Client: The target is a GCN5-related N-acetyltransferase from Eubacteriales.

Target sequence: MEYRKATAEDIDLISEIRRVQLIHEQAHEEIEIKKNLKTFFEKVFEENRMIQILAEEDGVTAATGAVLFYDYPPGFSNPSGKVAYIANMFTDPDYRRRGLAFEIMDMLVEEARKGGAEEVRLLASEPGRPVYEKYGFIKEEGWYILKERTAGSRAMRDR

Starting binder: RPLTKRERADNDLKIYQAEIRIRRQIEANGGRFDDRAQAIYDEAMALARANGKLTPDMREVVREIRALRRRYLR

In silico complex, binder last:
Amino acid sequence: MEYRKATAEDIDLISEIRRVQLIHEQAHEEIEIKKNLKTFFEKVFEENRMIQILAEEDGVTAATGAVLFYDYPPGFSNPSGKVAYIANMFTDPDYRRRGLAFEIMDMLVEEARKGGAEEVRLLASEPGRPVYEKYGFIKEEGWYILKERTAGSRAMRDR
Amino acid sequence: RPLTKRERADNDLKIYQAEIRIRRQIEANGGRFDDRAQAIYDEAMALARANGKLTPDMREVVREIRALRRRYLR
């Protein structure tokens, strides 16, 4: 198994891998996400905001993961405001149970430290949760997502 | 037995990677499409048939795979 950093030449490949990952995680959506993925990856490579690791064997990408860097307003728990976000974690079903996700995570966490990030965060999918918890990630609460307002919500306000 | 959405996506990824593997095999074999490239090609075409309806992106990938064979098979 060989590990390497993705380059802009890999954008089509990592876009397809993430499309497949999304189907594994969100079976209901398969619309034209590919263009958005390519545009996103073009931007992050141009801006040097992402490191993606590819695990390869015999010309096949067996597993991948990425770290994205972004700024968050500084606070007492994160004085620098720099955050490393783990994304694009996927292992091909034929290569699972070989520890690839754990080895990739190790490399990404090291890149996060080299990149100066004090916080390393991710959003865990159900299949990924055991790996992340074993690695040492702790579930943290406090994040909210705004749901679309429904007719019921409008009706409750007017009534 | 109809394939699940996940199984079709897994096949799509294998087909996509087949293009990469065929290009590498041709390069390693002096610019020739050999028996190893043909085996990868046959598997990819079988997976494409199993998936049925292809997305526009996958039609392009299959087209590129066929073009590689035409160009380098001699």
């Amino acid at each position: 198994m060989e590990y390497r950093k993705a380059t802009a030449e890999d954008i089509d490949l990592i876009s397809e891998i993430r499309r497949v990952q999304l189907i594994h995680e969100q079976a209901h959506e398969e619309i034209e996400i590919k263009k958005n993925l390519k545009t996103f990856f073009e931007k992050v490579f141009e801006e040097n905001r992402m490191i993606q690791i590819l695990a390869e064997e015999d010309g096949v990408t067996a597993a991948t993961g990425a770290v994205l860097f972004y700024d968050y307003p500084p606070g007492f728990s994160n004085p620098s405001g720099k955050v490393a976000y783990i994304a694009n974690m996927f292992t091909d079903p034929d290569y699972r149970r070989r520890g690839l996700a754990f080895e990739i995570m190790d490399m990404l966490v090291e890149e996060a430290r080299k990149g100066g990030a004090e916080e390393v965060r991710l959003l865990a999918s159900e299949p990924g949760r055991p790996v992340y918890e074993k690695y040492g990630f702790i579930k943290e609460e406090g994040w909210y997502i705004l749901k679309e307002r429904t007719a019921g919500s409008r009706a409750m306000r007017d009534r | 037995r109809p394939l699940t959405k996940r199984e079709r996506a897994d096949n799509d990824l294998k087909i996509y990677q087949a293009e990469i593997r065929i290009r590498r095999q041709i390069e390693a074999n002096g610019g020739r499409f050999d028996d190893r490239a043909q085996a990868i090609y046959d598997e990819a075409m079988a997976l494409a048939r199993a998936n049925g309806k292809l997305t526009p992106d996958m039609r392009e990938v299959v087209r590129e795979i066929r073009a590689l064979r035409r160009r380098y098979l001699r």

Consultant: Every structure and outcome here is a computed prediction, with no binding measurements behind it.

Client: What happens with A9E+D12E+I20Y+D57W in the binder?

Consultant: Predicted affinity decreases sharply. In the starting binder's first helix, A9 rests against target V20 and I23, D12 pairs with target R19, and I20 touches target L13. D57, in the third helix, pairs with target K34. The candidate cannot be placed reliably, so its contacts are unknown, though putting a charge against the nonpolar V20 and I23 is one plausible cost.

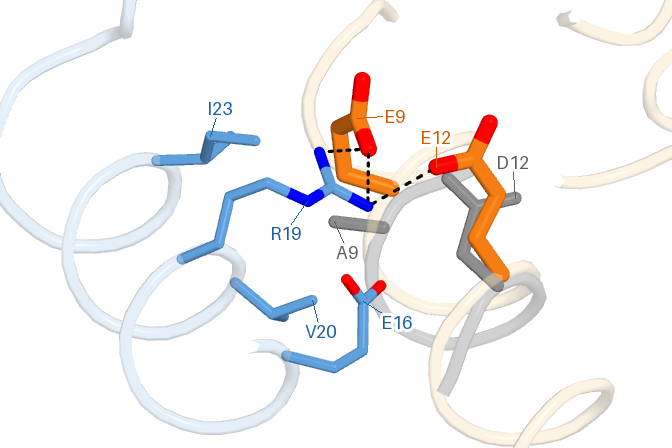
Binder mutations A9E+D12E near target E16, R19, V20 and I23, with old side chains gray, new ones orange and target residues blue. Dashes in these pictures mark polar contacts in a single prediction; a bond that most other predictions lack is treated as absent in the text.

Client: How about K5L+R21I?

Consultant: This candidate comes out ahead in the prediction and becomes the incumbent, the design that further mutations build on. Early in the first helix, K5 only grazes the target, whereas leucine settles against target I23, H28 and E29. Farther along, isoleucine keeps the arginine's contacts with target G59 and V60, although binder Q17 loses V60. Nonpolar side chains may suit both patches better than flexible charged ones, but neither mutation can be credited alone.

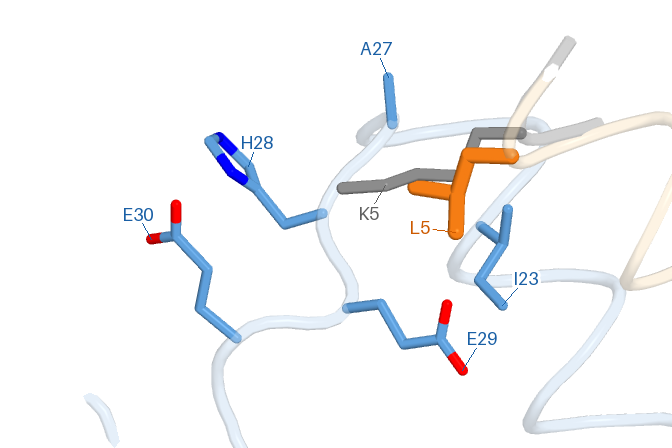
Binder mutation K5L beside target I23, A27, H28, E29 and E30.

Client: And R8W+L13H+K14L+I20V?

Consultant: It is expected to be a far weaker binder. In the incumbent's first helix, L13 meets target I17, K14 forms a salt bridge with target D94, and I20 meets target L13, while R8 has no consistent partner. No dependable binding arrangement emerges, so disrupted nonpolar packing and a missing charge pair are only possible explanations.

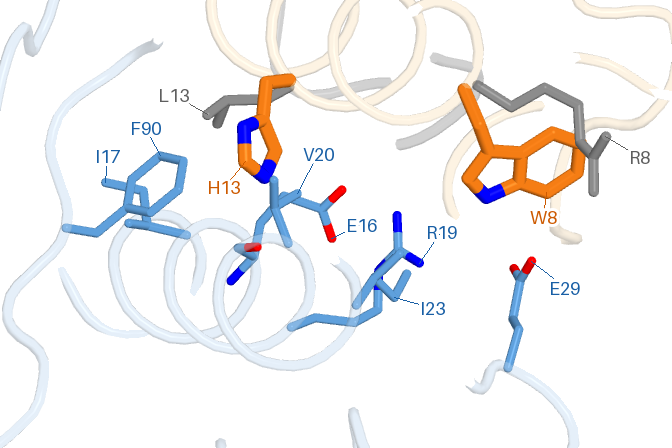
Binder mutations L13H+R8W, laid onto the incumbent's pose, near target E16, I17, R19, V20 and F90.

Client: What does R6Q+K14E do?

Consultant: Predicted affinity decreases. Glutamine at binder position 6 still lies against target H24, but glutamate at 14 gives up the salt bridge to target D94, and binder I21 loses target V60. The charge reversal is a reasonable suspect, since an acidic partner favors a positive side chain.

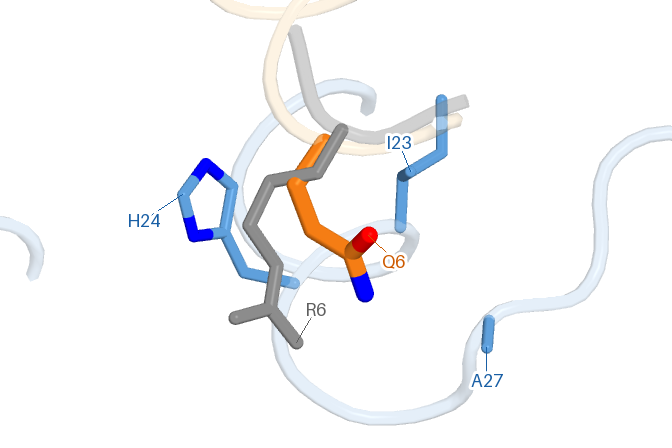
Binder mutation R6Q with target I23, H24 and A27.

Client: Where does R6H+A9I+Y16L+I21Y land?

Consultant: Far behind in the prediction. It alters much of the first helix's binding face, where R6 contacts target H24, A9 target V20 and I23, Y16 target D12 and E16, and I21 target G59 and V60. Extra bulk at 9 or 21 might interfere, but the candidate's placement is too uncertain to tell.

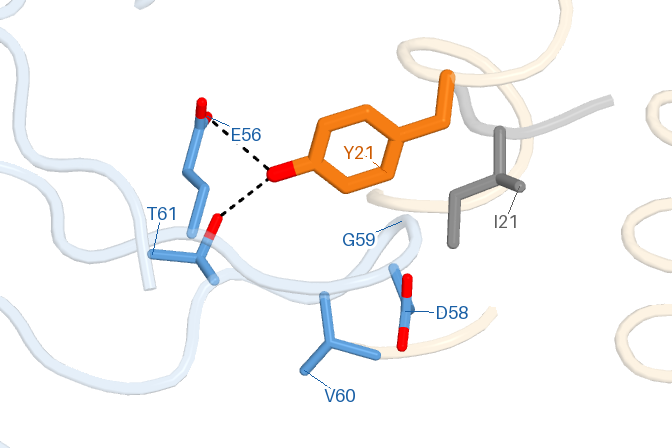
Binder mutation I21Y near target E56, D58, G59, V60 and T61.

Client: What about R6N+R8M+K14E+R24H?

Consultant: There is a large decrease in predicted affinity. Each mutation removes a positive side chain from the first helix, including the lysine paired with target D94. That could reduce attraction to an acidic surface, although there is no trustworthy model of this complex to show it.

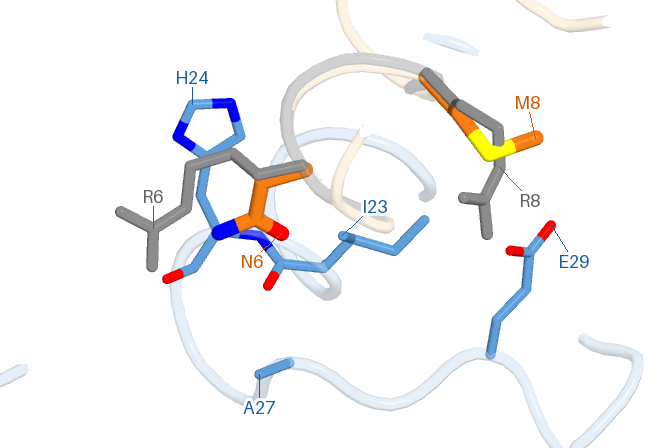
Binder mutations R6N+R8M, superimposed on the incumbent's pose, with target I23, H24, A27 and E29.

Client: How does D10T+D12E fare?

Consultant: It is expected to be a stronger binder, so both mutations carry forward. Threonine at binder position 10 preserves the hydrogen bond to target H24 and adds packing against target P93, perhaps through its methyl group. Glutamate at 12, like the aspartate, pairs with target R19 while sitting near the negative target E16. Binder R6 also gains target A27, while binder D57 loses its bridge to target K34. The extra packing may explain the gain.

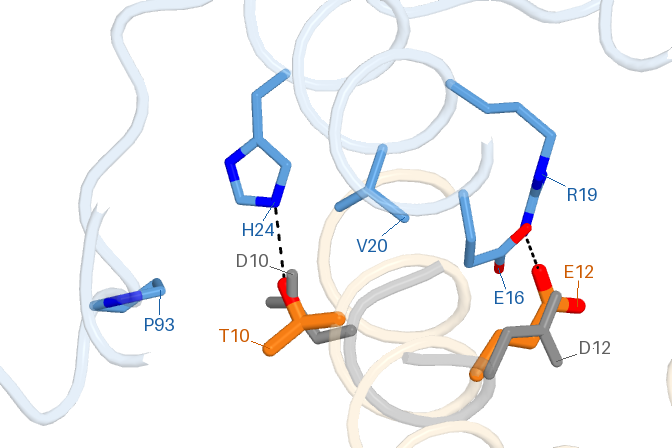
Binder mutations D10T+D12E among target E16, R19, V20, H24 and P93.

Client: What is the result for L5H+R6S+Q17H+R24E?

Consultant: It comes out well behind in the prediction. Serine at binder position 6 loses the arginine's hydrogen bond to the target H24 backbone and its contact with A27. Histidine at 5 bonds to the target A27 backbone but leaves H28. Histidine at 17 adds hydrogen bonding to target T61, and glutamate at 24 finds no stable partner. Binder I21 also loses target V60, and R36, in the second helix, loses its bond to the target D58 backbone. The new hydrogen bonds apparently cannot offset these losses.

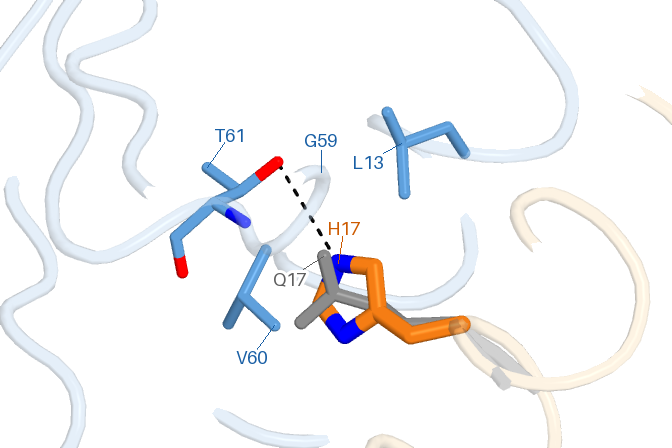
Binder mutation Q17H beside target L13, G59, V60 and T61.

Client: And L5Q+Y16I?

Consultant: A weaker binder is expected. Binder L5 lies against target I23, A27 and H28; glutamine keeps I23 and hydrogen-bonds to H28, but drops A27. In mid-helix, Y16 spans target D12, L13 and E16, whereas isoleucine reaches only E16. Binder R6 loses target A27 too, so reduced packing is a plausible cause.

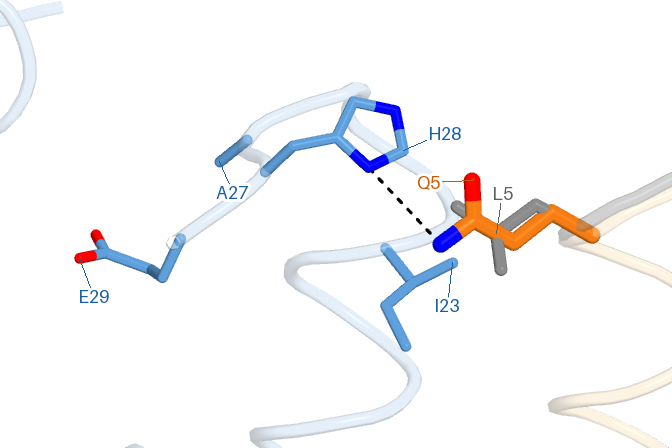
Binder mutation L5Q with target I23, A27, H28 and E29.

Client: What follows from L5E+R6Y?

Consultant: Predicted affinity goes down. Glutamate at binder position 5 hydrogen-bonds to target H28 and the E29 backbone, but leaves I23 and A27 and brings its charge near E29's. Tyrosine at 6 touches target V20 and H24 and bonds to R96, without the arginine's bond to the H24 backbone. Binder T10 also loses its bond to H24. Repulsion and the lost contacts may outweigh the additions.

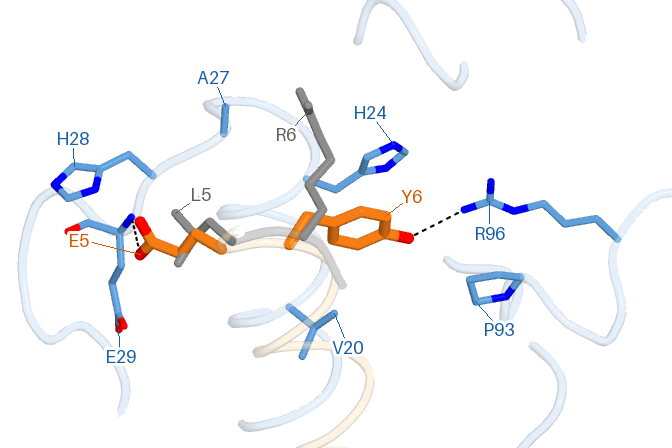
Binder mutations L5E+R6Y near target V20, H24, H28, E29 and R96.

Client: How does Q17G+I20R compare?

Consultant: It falls far behind the incumbent in the prediction. Binder Q17 touches target L13 and T61 and hydrogen-bonds to the T61 backbone. Glycine does none of this and generally destabilizes helices. Arginine at 20 keeps target L13 and pairs with target E56, but approaches the positive target R4. Losing the glutamine's contacts may matter, though the two effects cannot be separated.

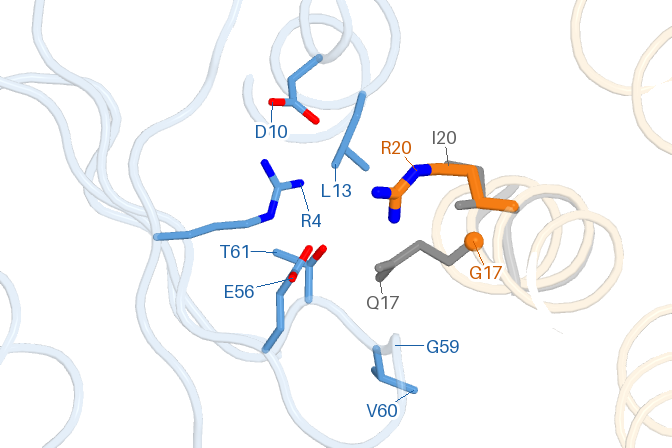
Binder mutations Q17G+I20R with target R4, L13, E56 and T61.

Client: What about L5V+I21M?

Consultant: Predicted affinity decreases greatly. The shorter valine at binder position 5 touches target A27 and E29 but no longer I23 or H28. Methionine at 21 retains target V60 and loses G59. Binder R8 gains a salt bridge to target E29, while binder R36 loses target D58. Both replacements are nonpolar, which suggests that shape matters as well as hydrophobicity.

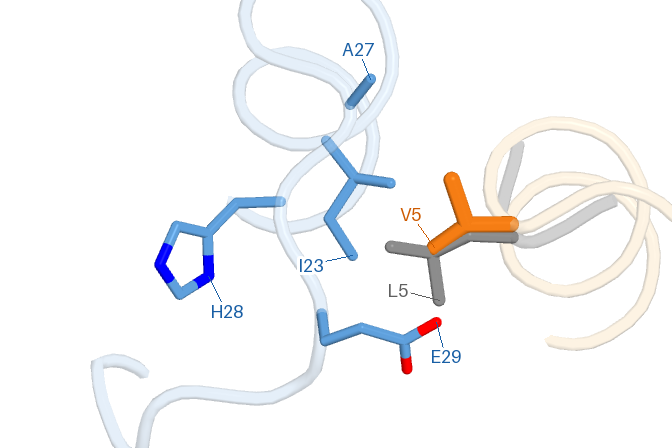
Binder mutation L5V beside target I23, A27, H28 and E29.

Client: And I21Y+R24Q?

Consultant: This candidate is expected to bind more weakly. Tyrosine at binder position 21 contacts target D58 and G59, leaving V60, and binder R36 again loses its bond to the D58 backbone. Glutamine at 24 removes a positive charge near target R4 but makes no lasting contact. The ring may fit this turn of the target less well than isoleucine.

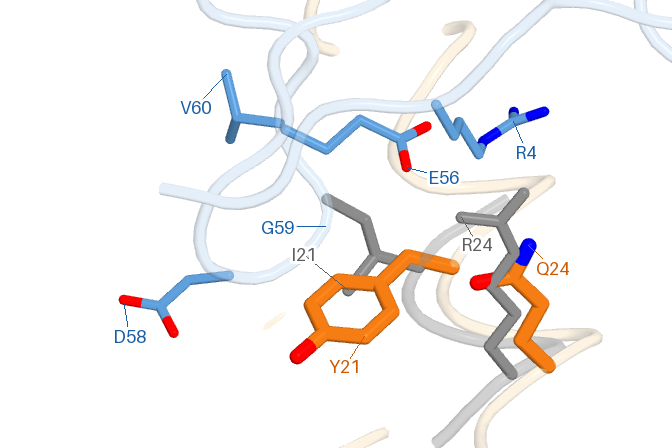
Binder mutations I21Y+R24Q near target R4, E56, D58, G59 and V60.

Client: What does T10S+Y16L+I21R+V61I give?

Consultant: It comes out behind in the prediction. Binder S10 keeps the bond to target H24 but loses P93, and L16 keeps target L13 and E16 but loses D12. R21 retains target G59 and V60 and adds a bond to the D58 backbone. Position 61, in the binder's third helix, has no regular partner either way. Binder Q17 also lets go of target L13 and T61, an indirect loss that may contribute.

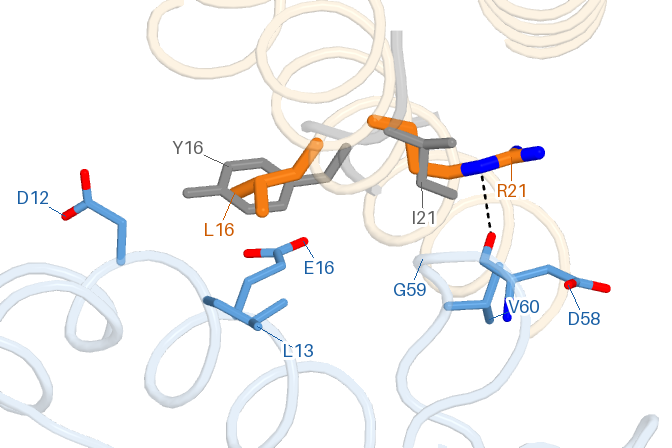
Binder mutations Y16L+I21R with target D12, L13, E16, D58, G59 and V60.

Client: How about K14R+Y16L+E19L+A50Q?

Consultant: Predicted affinity increases, making this the incumbent. Where binder K14 pairs only with target D94, arginine's broad charged group bridges D92 and D94. Leucine at 16 touches just target E16, and neither position 19 nor position 50, in the second helix, engages the target before or after. Salt bridges also appear from binder R24 to target E56 and binder D57 to target K34. Better charge pairing is a likely explanation, though no mutation is isolated.

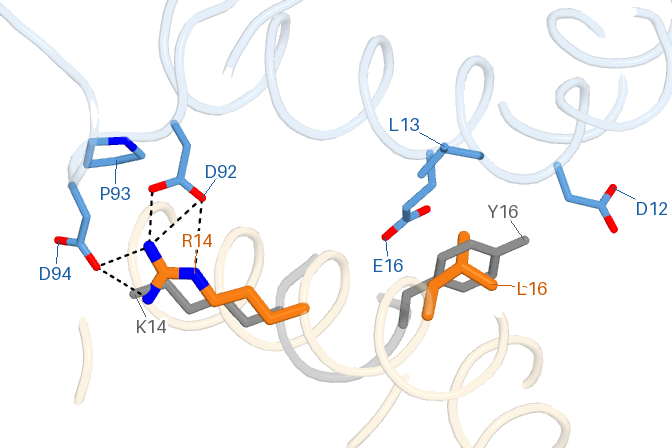
Binder mutations K14R+Y16L near target D12, L13, E16, D92, P93 and D94.

Client: What happens with V61T+L73G?

Consultant: Predicted affinity is essentially unchanged, and the incumbent stays. Binder position 61 in the third helix and position 73 in the terminal loop make no persistent target contact in either design, which fits that result.

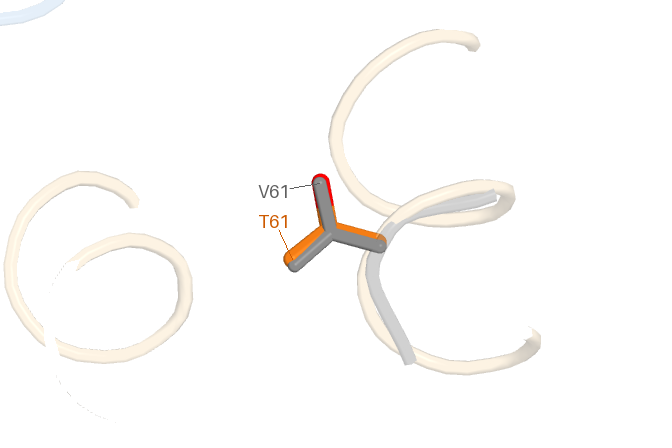
Binder mutation V61T, with no target residue near enough to draw.

Client: And L5S+R6Q+E12F+D57E?

Consultant: A much weaker binder is expected. Serine at binder position 5 only brushes the target, where leucine rests on I23 and H28. Glutamine at 6 keeps its packing but loses the bond to the target H24 backbone, and phenylalanine at 12 forfeits the salt bridge to target R19. Glutamate at 57 still pairs with target K34 but nears the acidic target E16. The losses along the first helix probably add up.

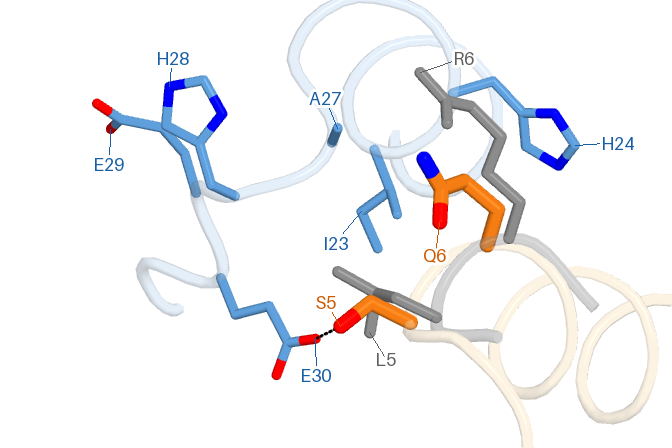
Binder mutations L5S+R6Q beside target I23, H24, A27, H28, E29 and E30.

Client: Where does P2A+L73G come out?

Consultant: Behind, in the prediction. These positions lie in loops at the binder's two ends, and neither holds onto the target before or after. Elsewhere, binder R24 switches from target E56 to D10 and binder R36 loses target D58, while binder Q17 gains target L13 and binder D57 gains target K38. These mixed shifts do not clearly explain the result.

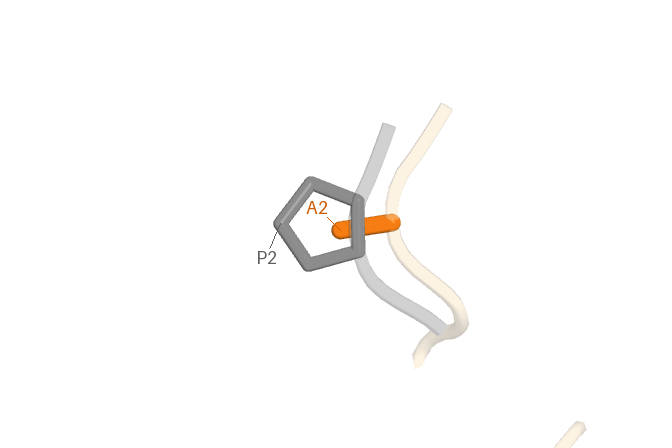
Binder mutation P2A, with no target residue within drawing range.

Client: What about A9Y+I21L+R24M+M58S?

Consultant: Predicted affinity decreases steeply. Tyrosine at binder position 9 meets target R19 and I23 instead of V20 and I23, while binder E12 loses its bridge to R19 and binder L5 loses target H28, possibly through crowding. Leucine at 21 keeps target G59 but not V60, and methionine at 24 gives up the bridge to target E56. Serine at 58, in the third helix, removes only glancing contacts.

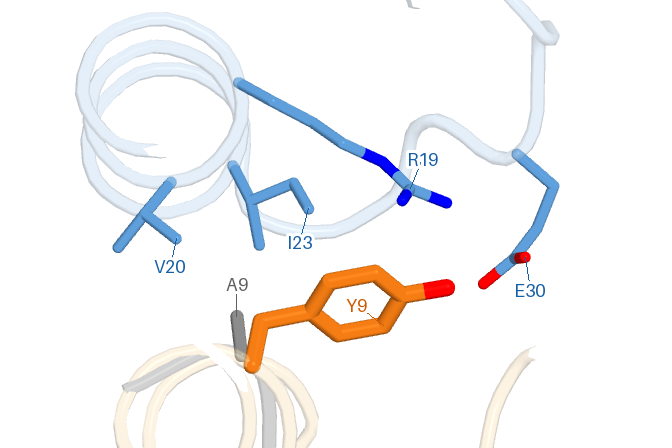
Binder mutation A9Y near target R19, V20, I23 and E30.

Client: Which design is best overall?

Consultant: The one carrying K5L+R21I, D10T+D12E and K14R+Y16L+E19L+A50Q. It is expected to be a far stronger binder than the starting design, and its interface is modelled with confidence.

Final sequence: RPLTLRERATNELRILQALIIIRRQIEANGGRFDDRAQAIYDEAMALARQNGKLTPDMREVVREIRALRRRYLR

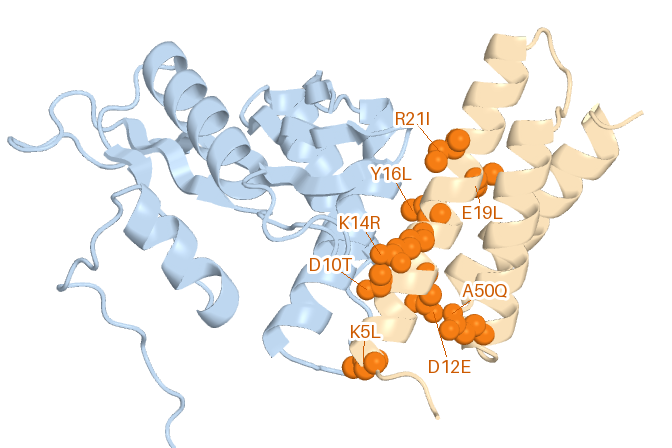
The whole final complex, with the target pale blue, the binder pale orange and side chains that differ from the start as orange spheres.

Client: So what does this target want from a binder?

Consultant: The predictions favor an interface carried mainly by the first helix, although mutations come in groups, so individual preferences are inferences. For packing, they favor leucine at binder position 5 against target I23 and H28, a small alanine at 9 against target V20 and I23, leucine at 13 against target I17 and V20, isoleucine at 20 against target L13, and isoleucine at 21 against target G59 and V60. Position 16 can hold tyrosine or leucine beside target E16, depending on the accompanying mutations.

For hydrogen bonds, they favor binder R6 and T10 at target H24, Q17 at the target T61 backbone, and R36 at the target D58 backbone. For charge pairing, they favor an acid at binder position 12 facing target R19 and arginine at 14 facing target D92 and D94, supported by binder R24 at target E56 and binder D57 at target K34.

They disfavor candidates with polar or shorter residues at binder position 5, replacements for R6, larger residues at 9, an acid at 14 or glycine at 17. Even candidates with similar nonpolar residues at 5 or 21 fall behind, and a new hydrogen bond or salt bridge often fails to raise predicted affinity when existing contacts are lost along with it.